An antibody Fv against a MYC/MYB N-terminal domain-containing protein

The starting design is an antibody Fv that sits across loops and helices of its target, the transcription factor MYC/MYB N-terminal domain-containing protein of Polarella glacialis. Every structure and every effect on binding described here is computed, not measured.

The target sequence, possibly a single domain of the protein: MAQADVEQACKESGACYAVYWGFDEAAKVLKPMAHFNPAERIAAVKAKTGKDDLFTTESYKFTMKPGEGSVGRTYASGEPSFFQDVDALPQDSFLRKDIAKQFGIVSIAMKPFGKGVLEVGSAVKWDVCDWASSQC

The starting Fv: VH: EVKLVESGGGLVQPGGSLKLSCATSGFTFSRNSMYWVRQNSEKRLEWVAFIRVDGSEKFYADIVKGRFTISRDNAKNTLYLQMSRLKSEDTAMYYCTRIDPPLPYYNDRLTQTYDWGQGTLVTVSA VL: DIQMTQTTSSLSASLGDRVTISCRASQDVYGILNWYQQKPDGTVKLLIFYAKYLQSGVPSRFSGSGSGTDYSLTISNLEQEDIATYFCQQKTGSSSTFGGGTKLEIL

Modelled complex:
């Protein structure tokens, strides 16, 4: 169910990946619970790095409290978010800045979804993101 | 240039109704969530209502629930607030506002556009 | 709804002073807190969002801090143009509330 949602979000937005951040009621944190990468993204990263690591797989090392980071603020505010250039964000506002740079992620959009946050991102700069403004 | 122009305010008796409009230009209205905020004579600011881009979700402050309806016409780039069962405490300057997710500021690493109109006055008195 | 309290309704200071305006929430707002400036002509501007980030075009003498339920706005090196009323606002979830405002006057 969450897997189909990340696949659909990636297709609808034209993103190079999607992640669903689910709220863990026991731990009181958001953590990745599903992700998707198009095959061409996987191949491109493998060709560049020689490794199977992806921005999505490295994102599993992170958890976000409500209000913490871009994911946590999207969750707590209930409002969609769009970051045209994540490299311009302060480190304390975007906790995954180092891995975003490592994997060449430029733009990120997020919206509240279910009991969590649905995220898509792009290695190409987006000028606008209609996906983030729409309801699922 | 972004413009938000409210209209439709006026004097109304308690229990009456009034419909406010906000004509917008200088941005893509259909891609922006829109808000109504009011300020009373005691200078208190209150968030009144919020509507998403396609009108699918509408949210209201507790003090106006059941009496006010926010709506939008994306073809006319216009936001509305239908007010009914008006009370003296609804007397205020009413502003339409927006949050604009696409912000093309070069040096802004995290920014939020927050545009306000000039307001339209609603007076509820016997 | 979450109540936002600005206990100081009016504040006087001299040019060049540093002032701090406080805002308290009735429950945790997770740093989803804005500060607004309203000039005497009624114009409202966003100064600070997410408790501490400066809005584009706002002078660096403005800063915000706080977490949980306690937040503050600091204005350093006061200037004549800073005569205004300052409001905090929380935006957690799909609703919002404002503080009562703090009017700043320059002696």
């Amino acid at each position: 169910m969450a897997q189909a949602d990340v696949e659909q979000a990636c297709k609808e937005s034209g993103a190079c990946y999607a992640v669903y951040w689910g709220f863990d009621e026991a731990a009181k944190v958001l953590k990745p619970m599903a992700h998707f990468n198009p095959a061409e993204r996987i191949a491109a990263v493998k060709a560049k790095t020689g490794k199977d690591d992806l921005f999505t797989t490295e994102s599993y090392k992170f958890t976000m409290k409500p209000g913490e980071g871009s994911v946590g603020r999207t969750y707590a505010s209930g409002e969609p978010s769009f970051f045209q250039d994540v490299d311009a964000l302060p480190q304390d506002s975007f906790l995954r800045k180092d891995i975003a740079k490592q994997f060449g992620i430029v733009s990120i959009a997020m919206k509240p979804f279910g009991k969590g946050v649905l995220e898509v991102g792009s290695a190409v700069k987006w000028d606008v993101c209609d996906w983030a403004s729409s309801q699922c | 240039e972004v413009k938000l122009v409210e209209s439709g305010g006026g004097l109304v008796q308690p229990g009456g109704s009034l419909k406010l409009s906000c004509a917008t230009s200088g941005f893509t209205f259909s891609r922006n969530s829109m808000y109504w905020v009011r300020q009373n004579s005691e200078k208190r600011l209150e968030w009144v209502a919020f509507i998403r881009v396609d009108g699918s979700e509408k949210f209201y402050a507790d003090i106006v629930k059941g009496r006010f309806t926010i709506s939008r016409d994306n073809a006319k780039n216009t936001l509305y607030l239908q007010m009914s069962r008006l009370k003296s405490e609804d007397t205020a300057m009413y502003y339409c506002t927006r949050i604009d997710p696409p912000l093309p500021y070069y040096n802004d690493r995290l920014t939020q556009t927050y545009d306000w109109g000039q307001g339209t006055l609603v007076t509820v008195s016997a | 709804d979450i109540q936002m309290t600005q206990t100081t309704s009016s504040l006087s200071a001299s040019l060049g002073d540093r002032v701090t305006i406080s805002c308290r929430a009735s429950q945790d707002v997770y740093g989803i807190l804005n500060w607004y400036q309203q000039k005497p002509d009624g114009t409202v501007k966003l100064l600070i969002f997410y408790a501490k980030y400066l809005q584009s075009g706002v002078p660096s003498r403005f800063s915000g801090s706080g977490s949980g339920t306690d937040y503050s706005l600091t204005i350093s090196n006061l200037e004549q143009e800073d005569i205004a009323t300052y409001f905090c606002q929380q935006k957690t979830g799909s609703s919002s509330t404002f503080g009562g405002g703090t009017k700043l006057e320059i002696l």

Residues are numbered sequentially along each chain, and those marked heavy or light belong to the antibody. Light Tyr30 rests against target Pro66 and Ala76, light Ile32 against target Arg73, Ala76 and Ser77, and light Tyr50 against target Arg73. Light Gly93 hydrogen-bonds backbone to backbone with target Ala76 and Ser77, while light Lys52 and Tyr53 engage target Asp92. Heavy Arg31 and Arg52 form salt bridges with target Asp130 and Glu79, respectively, and heavy Leu110 meets target Leu89. Each mutant is built from and compared with the incumbent, the best design so far.

The first mutant, heavy p.Glu57Thr/p.Leu110Ala, is predicted to diminish binding. Heavy Glu57 in CDR-H2 has no stable target contact, whereas Leu110 in CDR-H3 makes a hydrophobic contact with target Leu89. Alanine is probably too short to keep it, although the mutant cannot be placed reliably and the two edits cannot be separated.

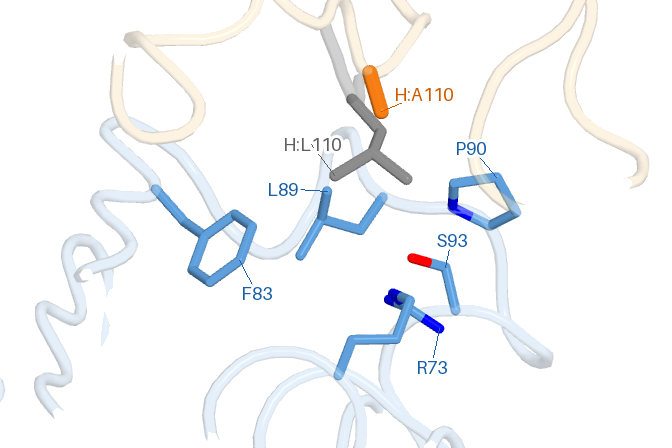
Heavy p.Leu110Ala near target Leu89 and Pro90, with the old side chain gray, the new one orange and target residues blue. The close-ups each come from a single predicted structure, whose polar contacts are dashed; the text follows the consensus of the predictions, so the two can differ.

Heavy p.Phe50Asn/light p.Tyr30Asn is computed to be strongly unfavorable. Heavy Phe50 only grazes target Glu79, but light Tyr30 in CDR-L1 covers target Pro66 and Ala76. No dependable pose emerges; a small polar amide is plausibly a poor substitute for a ring on this nonpolar patch.

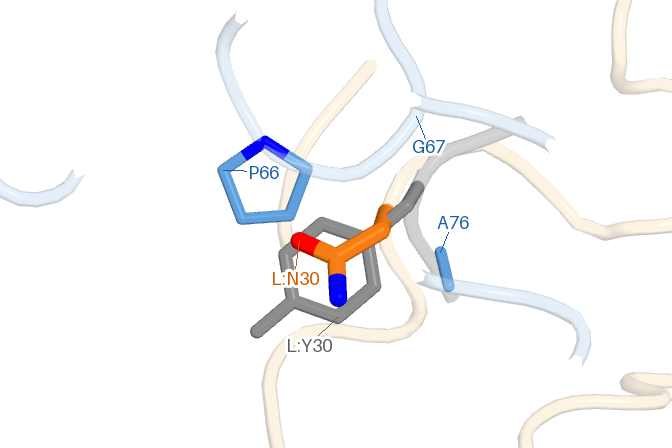
Light p.Tyr30Asn beside target Pro66, Gly67 and Ala76.

With heavy p.Tyr35Lys/light p.Tyr53His, binding is predicted to diminish sharply. Light Tyr53 in CDR-L2 hydrogen-bonds to target Asp92 and leans on Ser93, a reach that histidine may lack. Heavy Tyr35 lies at the fringe of target Glu79, but the mutant's placement is too uncertain to show whether lysine finds that acid.

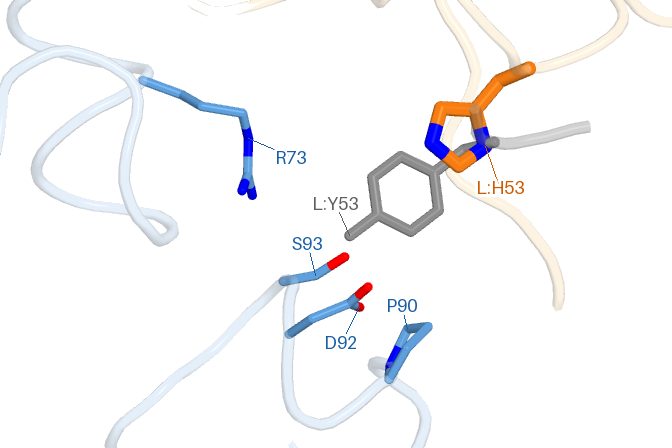
Light p.Tyr53His near target Pro90, Asp92 and Ser93.

Heavy p.Arg52Lys/light p.Tyr30Met is computed to be unfavorable. Methionine keeps the contacts with target Pro66 and Ala76, and heavy Leu103 gains one with target Phe82. Lysine, however, merely brushes target Gly78, losing arginine's hydrogen bond to that backbone and its salt bridge with Glu79. This suggests that the site needs the reach and geometry of a guanidinium group as well as its charge, though the methionine may also contribute.

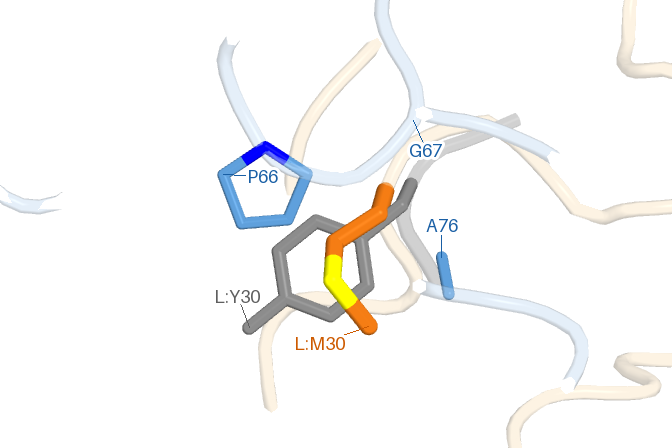
Light p.Tyr30Met with target Pro66, Gly67 and Ala76.

The pair heavy p.Phe50Arg/light p.Tyr30Ile is predicted to diminish binding greatly. Arginine brings a positive charge to a position near target Glu79, yet no trustworthy complex results. Branched isoleucine may fit target Pro66 and Ala76 less well than a flat ring, or arginine may be hard to house in place of phenylalanine.

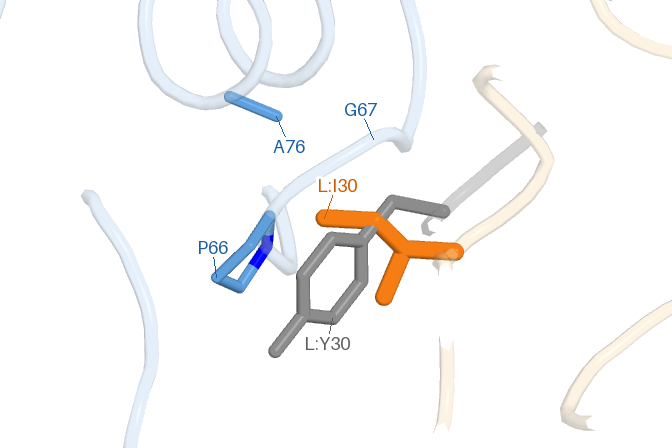
Light p.Tyr30Ile near target Pro66, Gly67 and Ala76.

For heavy p.Arg52Tyr/p.Leu110Met, the computed effect is highly unfavorable. Tyrosine cannot reproduce the salt bridge to target Glu79, while methionine retains the hydrophobic character suited to target Leu89. The lost arginine is thus the likelier cause, although the new contacts are undetermined.

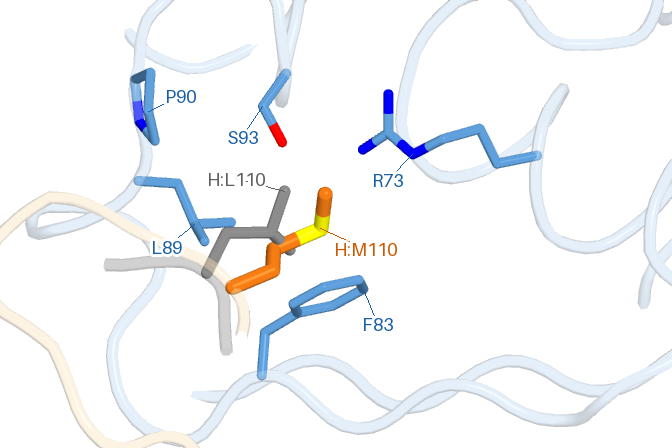
Heavy p.Leu110Met among target Phe83, Leu89, Pro90 and Ser93.

Heavy p.Pro102Gly/light p.Tyr53Lys is predicted to diminish binding severely. Heavy Pro102 lightly touches target Phe82, and glycine there may loosen CDR-H3. Lysine could in principle pair with target Asp92, but lacks the ring that tyrosine sets against target Ser93. The model settles on no clear arrangement to test either idea.

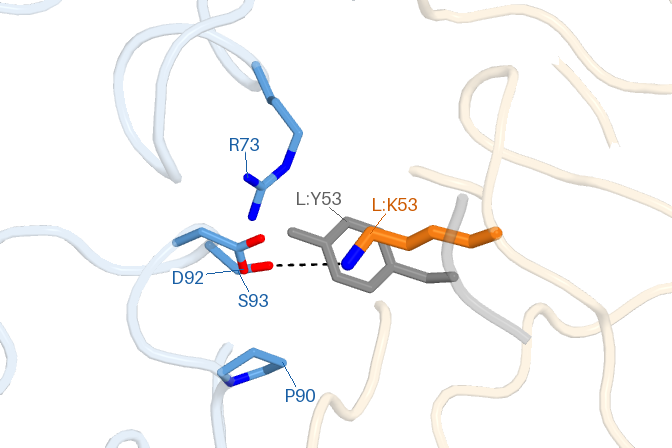
Light p.Tyr53Lys beside target Pro90, Asp92 and Ser93.

Light p.Tyr30Gly/p.Tyr50Gly is computed to be very unfavorable. It removes the side chains that cover target Pro66, Ala76 and Arg73, and the Fv no longer takes a well-defined position. Lost aromatic packing and more flexible loops are both reasonable explanations.

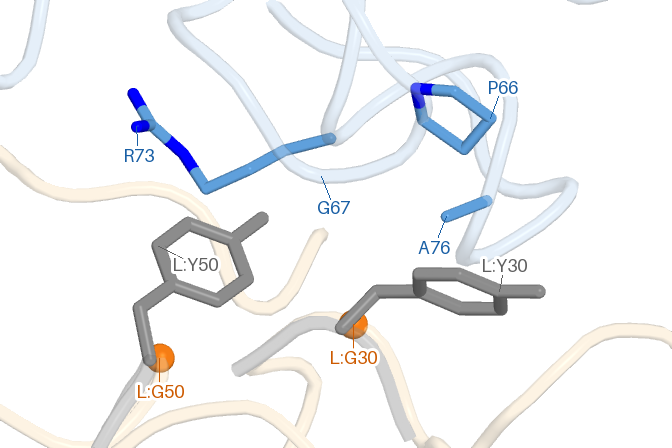
Light p.Tyr30Gly/p.Tyr50Gly laid onto the earlier design's pose, with target Pro66, Arg73 and Ala76.

Under heavy p.Arg31Asn/p.Val53Asn, predicted binding diminishes steeply. Heavy Arg31 in CDR-H1 pairs with target Asp130, whereas heavy Val53 has no lasting partner. Neutral asparagine cannot keep the salt bridge, which may account for the result, but the mutant's geometry is unresolved.

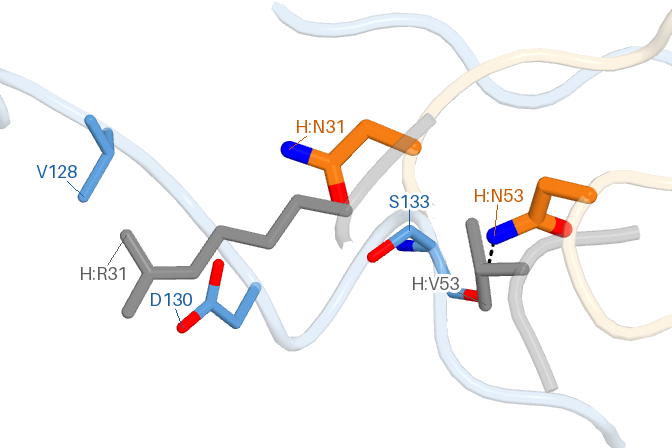
Heavy p.Arg31Asn/p.Val53Asn near target Val128, Asp130 and Ser133.

Light p.Ile32Val/p.Tyr53Thr is computed to be strongly unfavorable. Valine shortens the side chain lying against target Arg73, Ala76 and Ser77, and threonine carries its hydroxyl much nearer the backbone than tyrosine does, probably out of range of target Asp92. Without a credible pose, lost reach remains an inference.

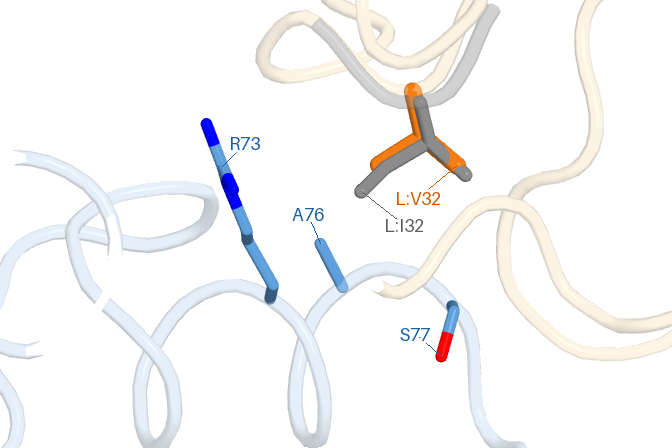
Light p.Ile32Val with target Arg73, Ala76 and Ser77.

Light p.Tyr30His/p.Ile32Tyr is predicted to diminish binding by a wide margin. Both original residues press on the helical target residue Ala76. Histidine offers a smaller, more polar ring, and tyrosine may crowd the space that isoleucine fills, though neither can be located with confidence. The starting design is still the incumbent.

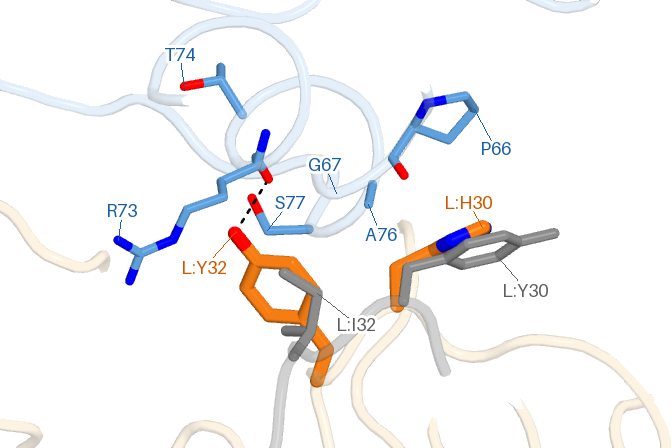
Light p.Tyr30His/p.Ile32Tyr beside target Pro66, Arg73, Ala76 and Ser77.

Heavy p.Pro102Asn/p.Tyr106Asp is predicted to boost binding, and this mutant becomes the incumbent. Asparagine lies against the strand residue Phe82 of the target, which proline only skims. Heavy position 106 has no persistent contact before or after. Closer packing may explain the gain, but either edit could also reshape CDR-H3.

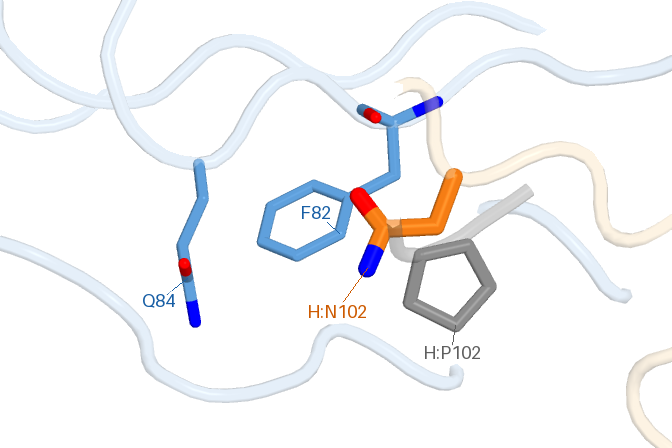
Heavy p.Pro102Asn near target Phe82 and Gln84, with the old binder laid onto the new pose.

Heavy p.Phe50Leu/p.Pro104Gln is computed to be favorable, and both edits are kept. Leucine gives up a marginal contact with target Glu79, and neither residue at heavy 104 holds the target steadily. Elsewhere, heavy Arg31 now packs against target Asp130. Contacts at the edited positions do not explain the improvement.

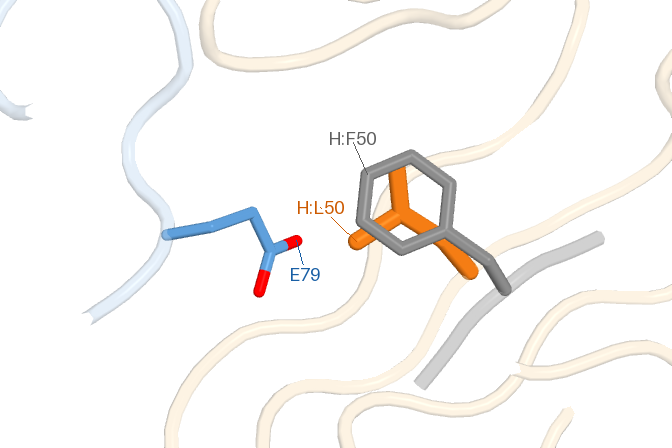
Heavy p.Phe50Leu beside target Glu79.

Heavy p.Leu110Arg/light p.Thr92Ile is predicted to diminish binding, so the incumbent stays. Heavy Leu110 by now rests on target Leu89 and Pro90, and arginine holds neither, consistent with a patch that prefers a nonpolar partner. Light position 92 remains at the edge of target Ala76 and Ser77. Heavy Asn102 gains packing with target Val128 and a hydrogen bond to the backbone of target Cys129, while heavy Arg52 loses its packing against target Gly78.

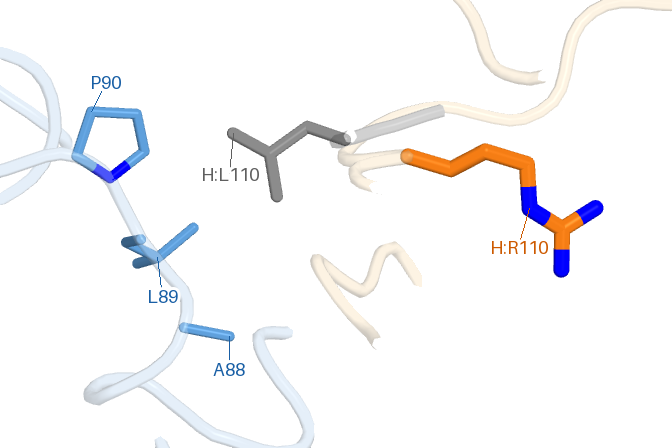
Heavy p.Leu110Arg near target Ala88, Leu89 and Pro90.

With heavy p.Leu110Phe/light p.Ser94Lys, a boost in binding is predicted, and both edits carry forward. Phenylalanine spans target Leu89 and Pro90 and extends to Ser93, while light position 94 stays without a regular partner. The broader ring is a plausible cause, but the pose also shifts. Heavy Arg31 and Val53 gain packing with target Val128 and Ser133, respectively, while heavy Arg31, Pro101 and Tyr105 lose it with target Asp130, Pro80 and Ala88. Heavy Asp108 also approaches the like charge of target Asp85.

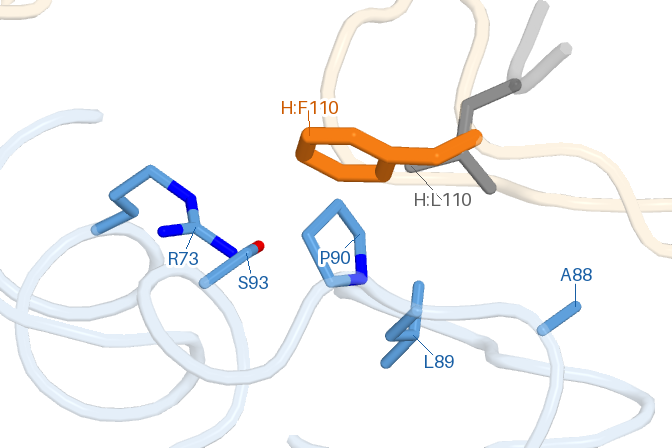
Heavy p.Leu110Phe with target Leu89, Pro90 and Ser93.

Heavy p.Asp54Gly/p.Tyr105Leu is computed to be favorable and replaces the incumbent. Where aspartate scarcely reaches target Ser134, the glycine backbone hydrogen-bonds to target Gln135. Heavy Ser56 bonds to the same glutamine, and heavy Val53 adds packing with target Pro80. Leucine makes only a glancing contact with target Gln84, where tyrosine has no steady one. Glycine may let CDR-H2 settle closer, though its share is not isolated.

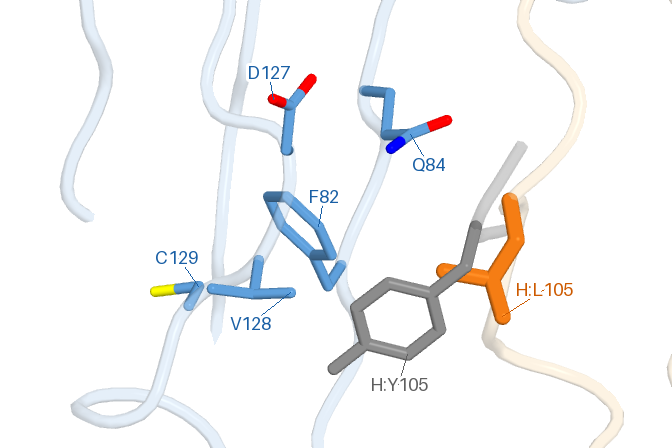
Heavy p.Tyr105Leu near target Phe82, Gln84 and Val128.

This last incumbent is the best design overall and is computed to be far more favorable than the start, with a confidently predicted interface. It carries heavy p.Phe50Leu/p.Asp54Gly/p.Pro102Asn/p.Pro104Gln/p.Tyr105Leu/p.Tyr106Asp/p.Leu110Phe and light p.Ser94Lys. In this complex, heavy Gln104 lies against target Phe83 and hydrogen-bonds to the backbone of target Asp85, and heavy Ser33 hydrogen-bonds to target Glu79.

The final Fv: VH: EVKLVESGGGLVQPGGSLKLSCATSGFTFSRNSMYWVRQNSEKRLEWVALIRVGGSEKFYADIVKGRFTISRDNAKNTLYLQMSRLKSEDTAMYYCTRIDPNLQLDNDRFTQTYDWGQGTLVTVSA VL: DIQMTQTTSSLSASLGDRVTISCRASQDVYGILNWYQQKPDGTVKLLIFYAKYLQSGVPSRFSGSGSGTDYSLTISNLEQEDIATYFCQQKTGKSSTFGGGTKLEIL

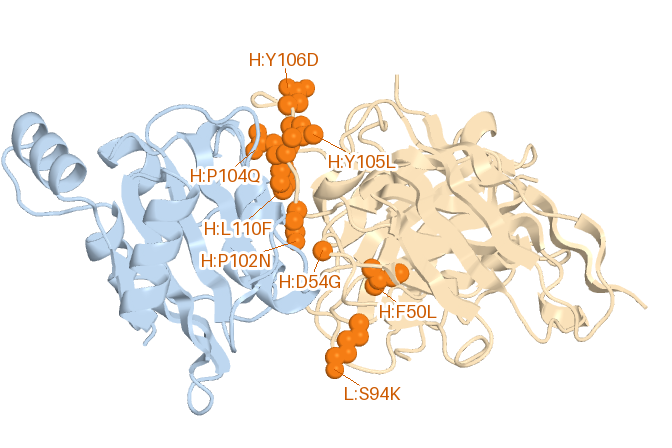
The whole final complex, with the target pale blue, the binder pale orange and side chains that differ from the start as orange spheres.

Against this target, the predictions favor a light chain that keeps its original contact residues: tyrosines at 30 and 50 and isoleucine at 32 over target Pro66, Arg73 and Ala76, and Tyr53 at target Asp92 and Ser93. The salt bridge of light Lys52 and the backbone bonding of light Gly93 persist, though neither position is varied. In the heavy chain, they favor arginines at 31 and 52 for target Asp130 and Glu79, and a large hydrophobic residue at 110, preferably phenylalanine, for target Leu89 and Pro90. Heavy Gly54, Asn102 and Gln104 accompany further predicted gains. The predictions disfavor shrinking the light tyrosines, resizing light Ile32, replacing either heavy arginine, and putting a small or charged residue at heavy 110. Because the edits all come in pairs, each preference at a single position is an inference.